# Substitutions in a nanobody against an Alcanivorax DsrE/DsrF-like protein

The target was a DsrE/DsrF-like family protein from Alcanivorax, possibly a single domain of it.

Target sequence: MANHTLYIATGSHPFSSQFQEMLDMLLTGAAFGQATTLWLTPPALATLKLCPNDTLMQLADFGVRCVTEKPGRGENTTAATPCPVSADPLGYDELLSLRTQCDQILVF

Starting nanobody, numbered sequentially: DVQLQASGGGSVQAGGSLRLSCVASQNISSFYTVGWYRQVPGSQRERVALIHKEIAIYAGSVEGRFTISRDNAKNSIYLQMNNLKPEDSAVYYCRATDRRMYWGQGTQVTVSS

Co-folded model of the target and the binder:
């Protein structure tokens, strides 16, 4: 049975101990070979835009999948916030499927 | 600003060995992750090996043949490359990461049949 852990980032400041603990846990688990996905919610993306963290640019090197939420409708692209990290935008059905496939879900 | 200086590349016949070294201008113990990447012309740079804390990760194509290590006292990162194959020929780059990514200059490795 595959162990797949989903990390959900809810907007903790990138320099906070909570955010750093999340990164330590997910990178370490991925380094040991755990299937690992990071879901950056809109508040987390907003915080990362203000305080970038280059450590997140390594996620693929550890085999960590990073996902975000697709804009739900045809939002004006001039108002769209660019994602500060490389991530797969997922729709509602895809996010729901991801959650049901994971053995463990951790929220930060 | 951090400077990384990679060295140790060269030409070797298949089956041979090389050891790459990368020296940092500051104490490398402050970096979460250190690693070696390689690039052939026309391709994207790919991960060869990295260390996160004390855990080493290798590309499947080099596992069992390459060993990454770090020596914090010497501010150095090493890549021991054994049983080299022609497909290992590339420019090798070291990288160190804290909140920012720092890349070294490339060092050429050429493996001939």
């Amino acid at each position: 049975m595959a162990n797949h852990t989903l990390y959900i980032a809810t907007g903790s400041h990138p320099f906070s101990s909570q955010f750093q603990e999340m990164l330590d846990m997910l990178l370490t688990g991925a380094a040991f070979g755990q299937a690992t996905t990071l879901w950056l919610t809109p508040p987390a993306l907003a915080t990362l835009k203000l305080c970038p963290n280059d450590t997140l640019m390594q996620l693929a090197d550890f085999g960590v999948r990073c996902v975000t939420e697709k804009p739900g409708r045809g939002e004006n692209t001039t108002a769209a916030t660019p994602c500060p990290v490389s991530a797969d935008p997922l729709g509602y059905d895809e996010l729901l499927s991801l959650r049901t496939q994971c053995d463990q879900i951790l929220v930060f | 600003d951090v400077q990384l200086q990679a060295s140790g590349g060269g030409s070797v016949q298949a089956g041979g060995s090389l050891r790459l070294s990368c020296v940092a201008s500051q104490n490398i113990s402050s970096f979460y992750t250190v690693g070696w990447y390689r690039q052939v012309p026309g391709s994207q740079r790919e991960r060869v090996a990295l260390i996160h804390k004390e855990i080493a990760i290798y590309a499947g194509s080099v596992e069992g043949r390459f060993t990454i290590s770090r020596d914090n006292a010497k501010n150095s990162i090493y890549l021991q490359m054994n049983n080299l194959k022609p497909e290992d020929s590339a420019v090798y780059y070291c990288r160190a990461t804290d909140r920012r990514m720092y890349w070294g200059q490339g060092t050429q490795v050429t493996v001939s049949s």

All structures and binding outcomes below were predicted computationally, and none was measured.

## Round 1: H52→E, I57→Q, R100→H, M101→L

In CDR2, H52 lay against target L27 and F62, and I57 against target A31 and F62. In CDR3, R100 grazed target D54, while M101 made a backbone hydrogen bond to it and touched target M57. Set against the starting baseline, the variant was a far weaker predicted binder. No reliable pose emerged, possibly because polar side chains now faced a hydrophobic patch.

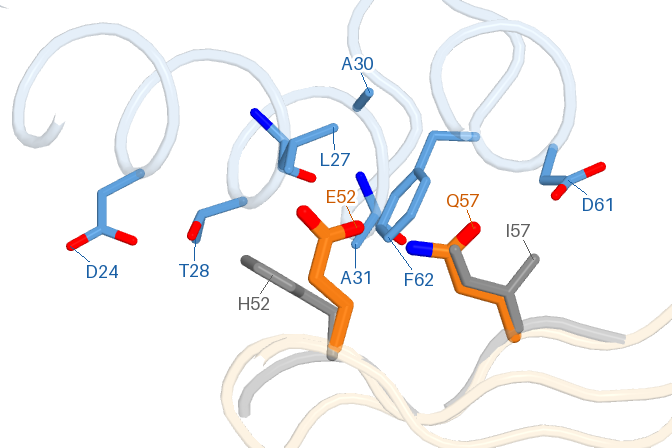
H52→E and I57→Q laid onto the baseline pose, with old side chains gray, new ones orange and target residues, including L27, A31 and F62, blue. Here and below, any dashes link polar atoms that lie close in one sampled model; only those that persist from model to model count as bonds in the text.

## Round 2: L50→F, I55→Y, D98→N, R99→T

CDR2 residue L50 contacted target F62, and I55 contacted target A31 and F32. In CDR3, the D98 backbone hydrogen-bonded to target T55, while R99 rested on target F15 and paired backbones with target D54. Once these substitutions were introduced, the modelled interaction weakened sharply. The complex could not be placed with confidence, and the larger rings may have crowded CDR2.

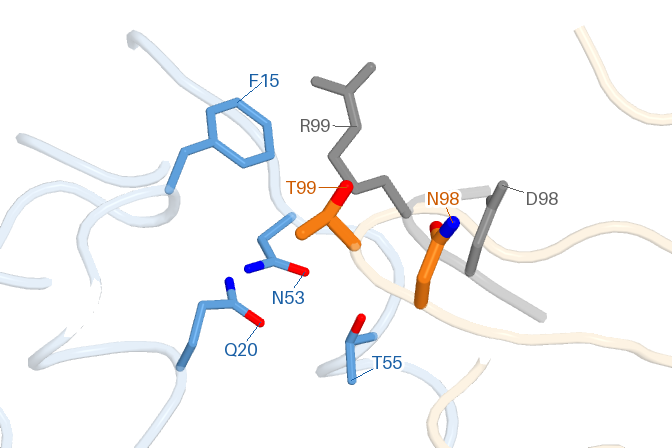
R99→T and D98→N near target F15, N53 and T55.

## Round 3: Y32→L, H52→F, K53→R, R100→H

Y32 in CDR1 touched target T55, and K53 in CDR2 formed a salt bridge with target D24. H52 and R100 retained their starting contacts. The binder bearing these substitutions was predicted to stick about as well as the baseline and was not retained. L32, R53 and H100 preserved the old contacts, while F52 added target T28 and binder R95 gained packing against target Q58. Gains and losses may have cancelled.

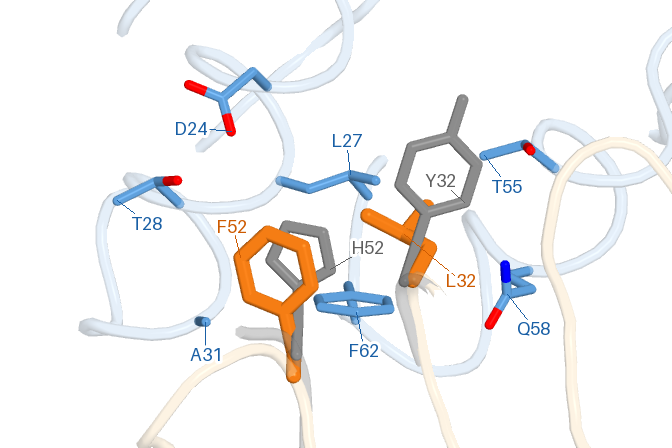
H52→F and Y32→L near target L27, T28, T55 and F62.

## Round 4: H52→F

Binder H52, seated against target L27 and F62, was replaced alone. The variant was a stronger predicted binder and became the baseline. F52 kept those contacts and reached target T28. A slightly larger, nonpolar ring probably covered this helical surface better than imidazole, suggesting that the other round 3 substitutions had together offset its benefit.

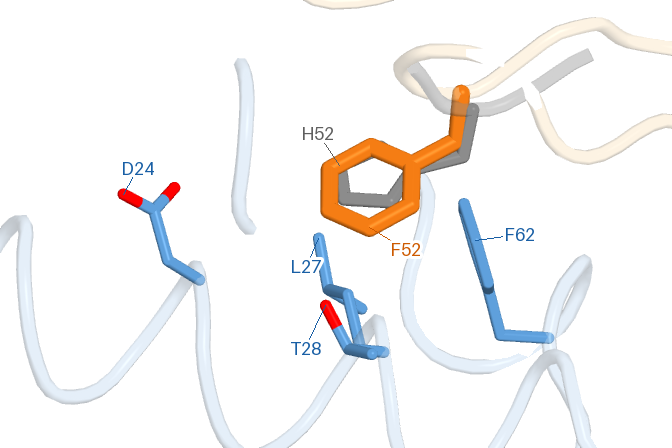
H52→F beside target L27, T28 and F62.

## Round 5: Y32→F, L50→N, R99→M, R100→N

In the new baseline, binder Y32 hydrogen-bonded to target Q20 and D24 and contacted target L27 and T55. Binder L50, R99 and R100 still met target F62, F15 and D54, respectively. With these substitutions, the computed interaction weakened greatly, leaving no dependable pose. Removing the tyrosine hydroxyl and placing an amide beside target F62 were both plausible costs.

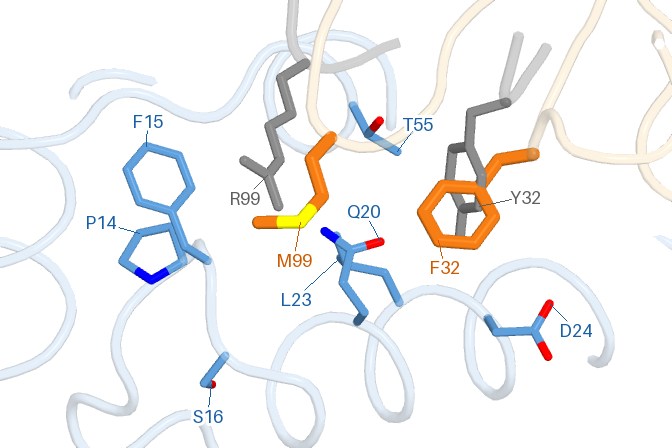
Y32→F and R99→M near target F15, Q20 and D24.

## Round 6: F52→L, I57→L, T97→S, R100→H

Binder F52 and I57 shared target F62, while CDR3 residues T97 and R100 touched target T55 and, marginally, D54. The resulting binder was expected to stick far worse than the baseline. Its placement was uncertain. Loss of the ring at position 52 was a likely contributor, although this round did not isolate it.

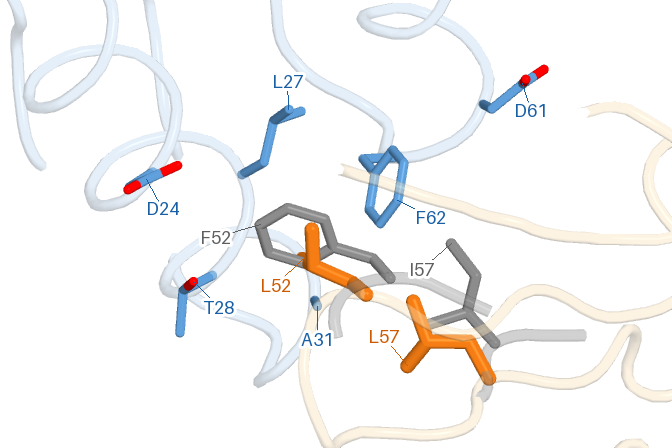
F52→L and I57→L near target L27, A31 and F62.

## Round 7: F52→V, I57→V, R95→L

Besides the CDR2 pair on target F62, this round altered R95 in CDR3, which hydrogen-bonded to target Q58 and formed a salt bridge with target D61. Relative to the baseline, the variant was a much weaker predicted binder. No credible pose was obtained. Valine may have underfilled the site of binder F52, and leucine could not reproduce the polar contacts of arginine.

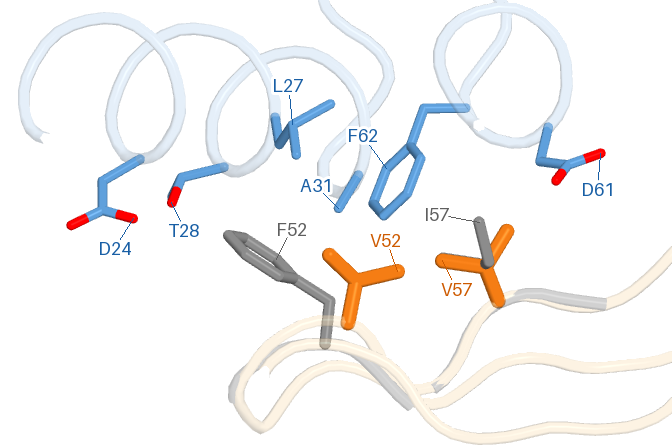
F52→V and I57→V laid onto the baseline pose near target L27, A31 and F62.

## Round 8: L50→A, I55→V, R100→P

Binder L50 lay on target F62, I55 on target A31 and F32, and R100 at the margin of target D54. After substitution, the modelled interaction weakened severely, and the binding geometry was unresolved. Shorter side chains may have left gaps over the hydrophobic patch, or proline may have distorted CDR3.

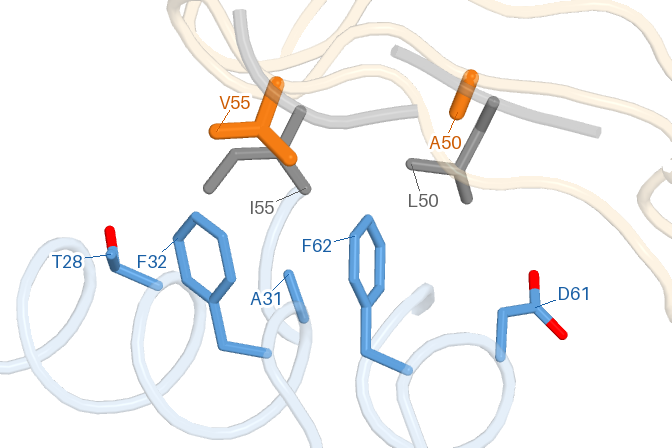
I55→V and L50→A near target A31, F32 and F62.

## Round 9: I55→H, I57→L, R95→Q

Binder I55 and I57 together covered target A31, F32 and F62, while R95 engaged target Q58 and D61. The binder carrying these substitutions was predicted to stick better than the baseline and replaced it.

H55 kept target A31 and F32, L57 kept only F62, and Q95 retained the hydrogen bond to Q58 without the salt bridge. Target Q58 also gained hydrogen bonds from binder Y37 and T97 and packing from M101, while losing packing from T33. This reorganized polar network may have supplied the gain, but no single substitution could be credited.

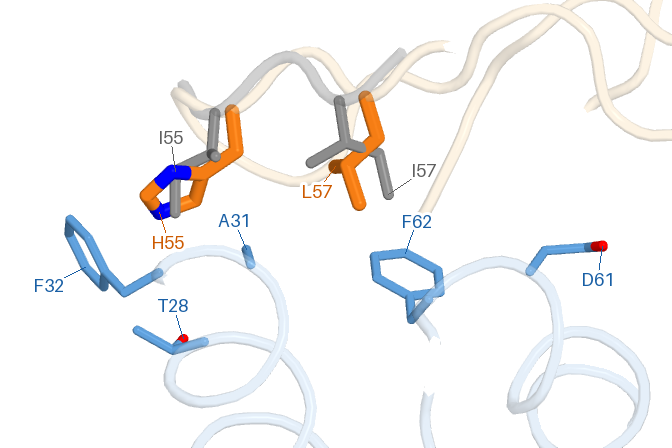
I55→H and I57→L near target A31, F32 and F62.

## Round 10: A56→L, D98→L, R100→H, M101→S

A56 in CDR2 had no persistent target contact, and binder D98 and R100 only brushed target T55 and D54. Binder M101 touched target D54 and Q58, with a backbone hydrogen bond to D54. Against the baseline, the variant was a stronger predicted binder, and all its substitutions were carried forward.

L56 and L98 made no stable contact, H100 remained peripheral, and S101 kept its interactions with target D54 only. Binder T97 gained packing on target D54 but lost its hydrogen bond to Q58. These contacts did not readily explain the improvement.

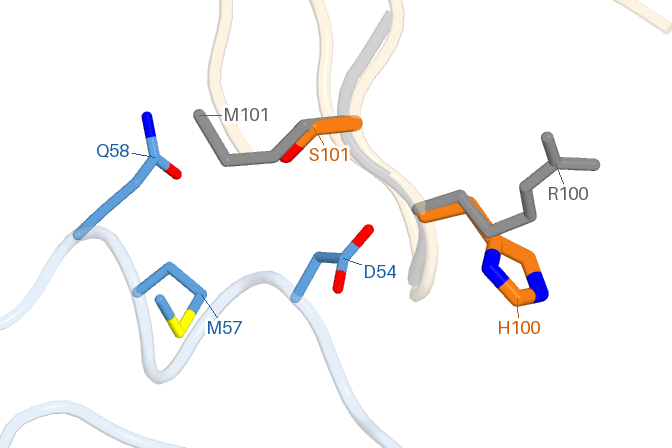
M101→S and R100→H near target D54, M57 and Q58.

## Round 11: Y32→R, H55→W, T97→L

Binder Y32 hydrogen-bonded to target Q20 and D24 and also lay against L23, L27 and T55. Binder H55 met target A31 and F32, and T97 met target D54. Once these substitutions were made, the predicted interaction weakened, and the baseline stood.

R32 formed a salt bridge with target D24, W55 added target T28, and L97 added target T55 and Q58. However, binder K53 exchanged its salt bridge with D24 for a hydrogen bond to T28, and binder L50 lost target F62. The bulkier residues may have displaced useful existing contacts.

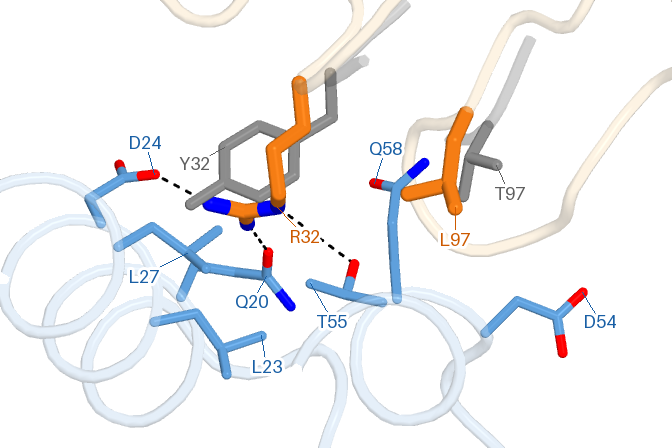
Y32→R and T97→L near target Q20, D24, D54, T55 and Q58.

## Round 12: Y32→F, F52→L, L57→F, T97→G

Binder Y32 engaged the target helix bearing Q20 and D24, F52 and L57 shared target F62, and T97 touched target D54. The substituted binder was computed to stick far worse than the baseline. It had no trustworthy pose. Losing the hydroxyl at position 32 or the ring at 52 could have contributed.

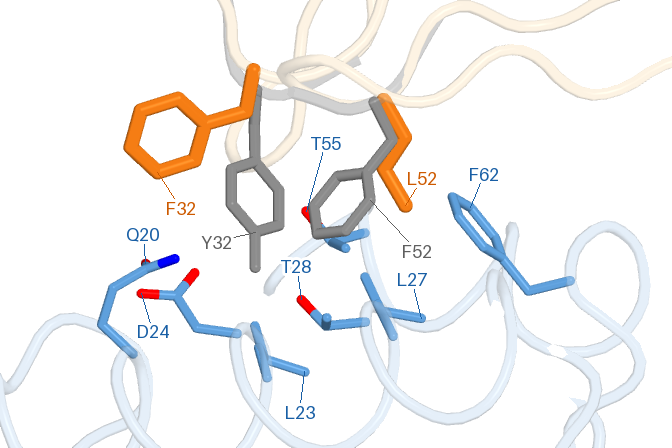
Y32→F and F52→L laid onto the baseline pose near target Q20, D24, L27 and F62.

## Round 13: F52→L

Binder F52, which spanned target L27, T28 and F62, was replaced alone. Compared with the baseline, the variant was a far weaker predicted binder, with no reliable pose. Hydrophobicity alone was apparently insufficient, and the site probably required a flat ring. This substitution could have accounted for round 12 and perhaps round 6.

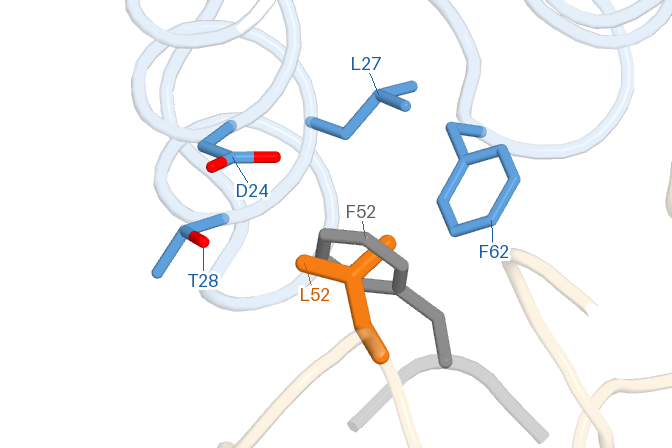
F52→L beside target L27, T28 and F62.

## Round 14: F52→Y, Q95→F, R99→V

Binder F52 occupied the same site, Q95 hydrogen-bonded to target Q58, and R99 contacted target F15 and D54. With these substitutions in place, the modelled interaction weakened markedly, and no convincing complex formed. A buried hydroxyl, a lost hydrogen bond to target Q58 or a shorter reach toward target F15 might each have been responsible.

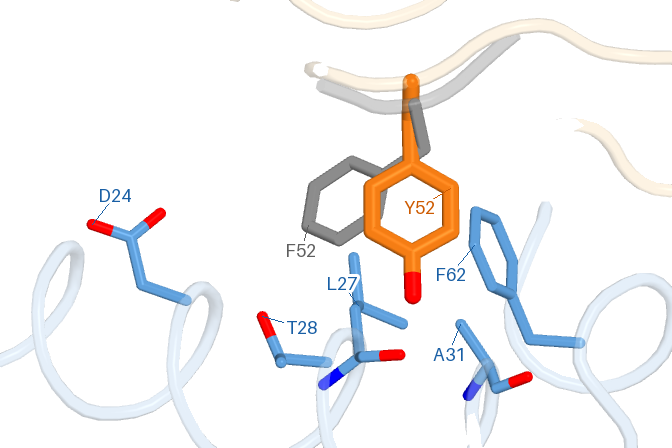
F52→Y laid onto the baseline pose near target D24, L27, T28 and F62.

## Round 15: Y32→L, F52→Y, T97→S, S101→L

Binder Y32 and F52 both contacted the target helix bearing L27, while T97 and S101 lay against target D54. The binder with these substitutions was expected to stick much worse than the baseline.

Y52 kept its packing and hydrogen-bonded to target D24 and T28, S97 hydrogen-bonded to target Q58, and L101 touched target M57 and Q58. L32, however, retained only target T55. Losing the Y32 network probably outweighed the new bonds, and leucine may have cost less in round 3 because the starting design lacked that network.

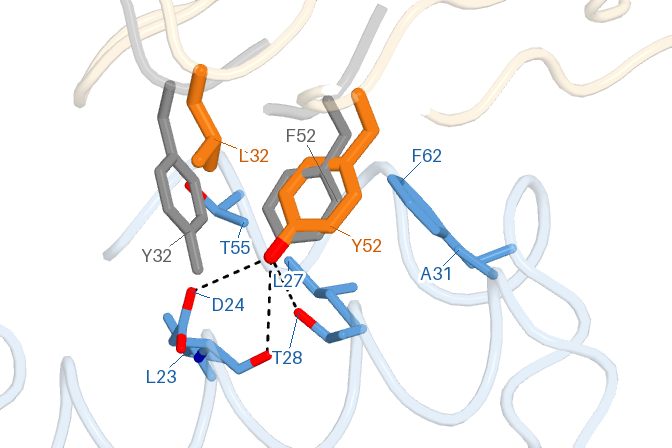
F52→Y and Y32→L near target D24, L27, T28 and T55.

## Round 16: L57→V

Binder L57 contacted target F62. Set against the baseline, the valine variant was a roughly equivalent predicted binder and was not adopted. V57 still reached target F62, although binder F52 lost target T28. Position 57 thus appeared to tolerate a smaller aliphatic side chain.

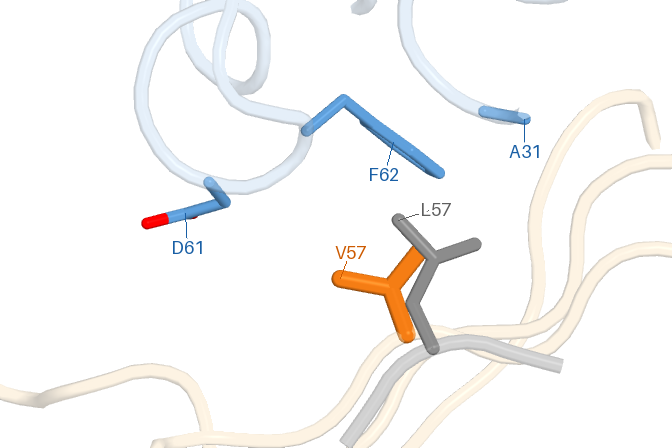
L57→V near target A31, D61 and F62.

## Final design and target preferences

The best design was the round 10 variant, combining H52→F, I55→H, A56→L, I57→L, R95→Q, D98→L, R100→H and M101→S. It had a confidently modelled interface and was predicted to bind far better than the starting nanobody.

Final sequence: DVQLQASGGGSVQAGGSLRLSCVASQNISSFYTVGWYRQVPGSQRERVALIFKEHLLYAGSVEGRFTISRDNAKNSIYLQMNNLKPEDSAVYYCQATLRHSYWGQGTQVTVSS

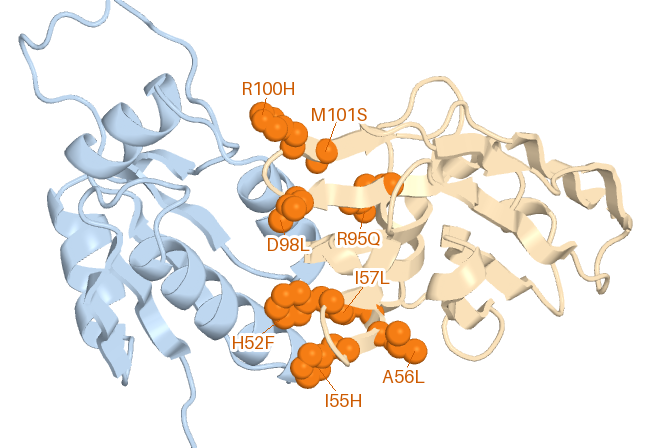
The final complex, with the target pale blue, the binder pale orange and side chains differing from the start as orange spheres.

The predictions most clearly favored phenylalanine at binder position 52, against target L27, T28 and F62. Around it, they favored aliphatic residues at binder positions 50 and 57 and accepted histidine at 55, over target A31 and F32.

On less direct evidence, they favored binder Y32 and K53 facing target Q20 and D24, and polar partners for target Q58 at binder positions 33, 37 and 95. Framework Y37 and R47 held target D61, whose salt bridge to binder position 95 was dispensable. Binder R99 covered target F15, while small polar residues at 97 and 101 suited target D54.

The predictions disfavored removing the ring at binder position 52, as well as combinations that replaced binder L50 or R99 or disrupted the Y32 hydrogen bonds. Extra bulk offered no predicted benefit when established contacts were lost with it.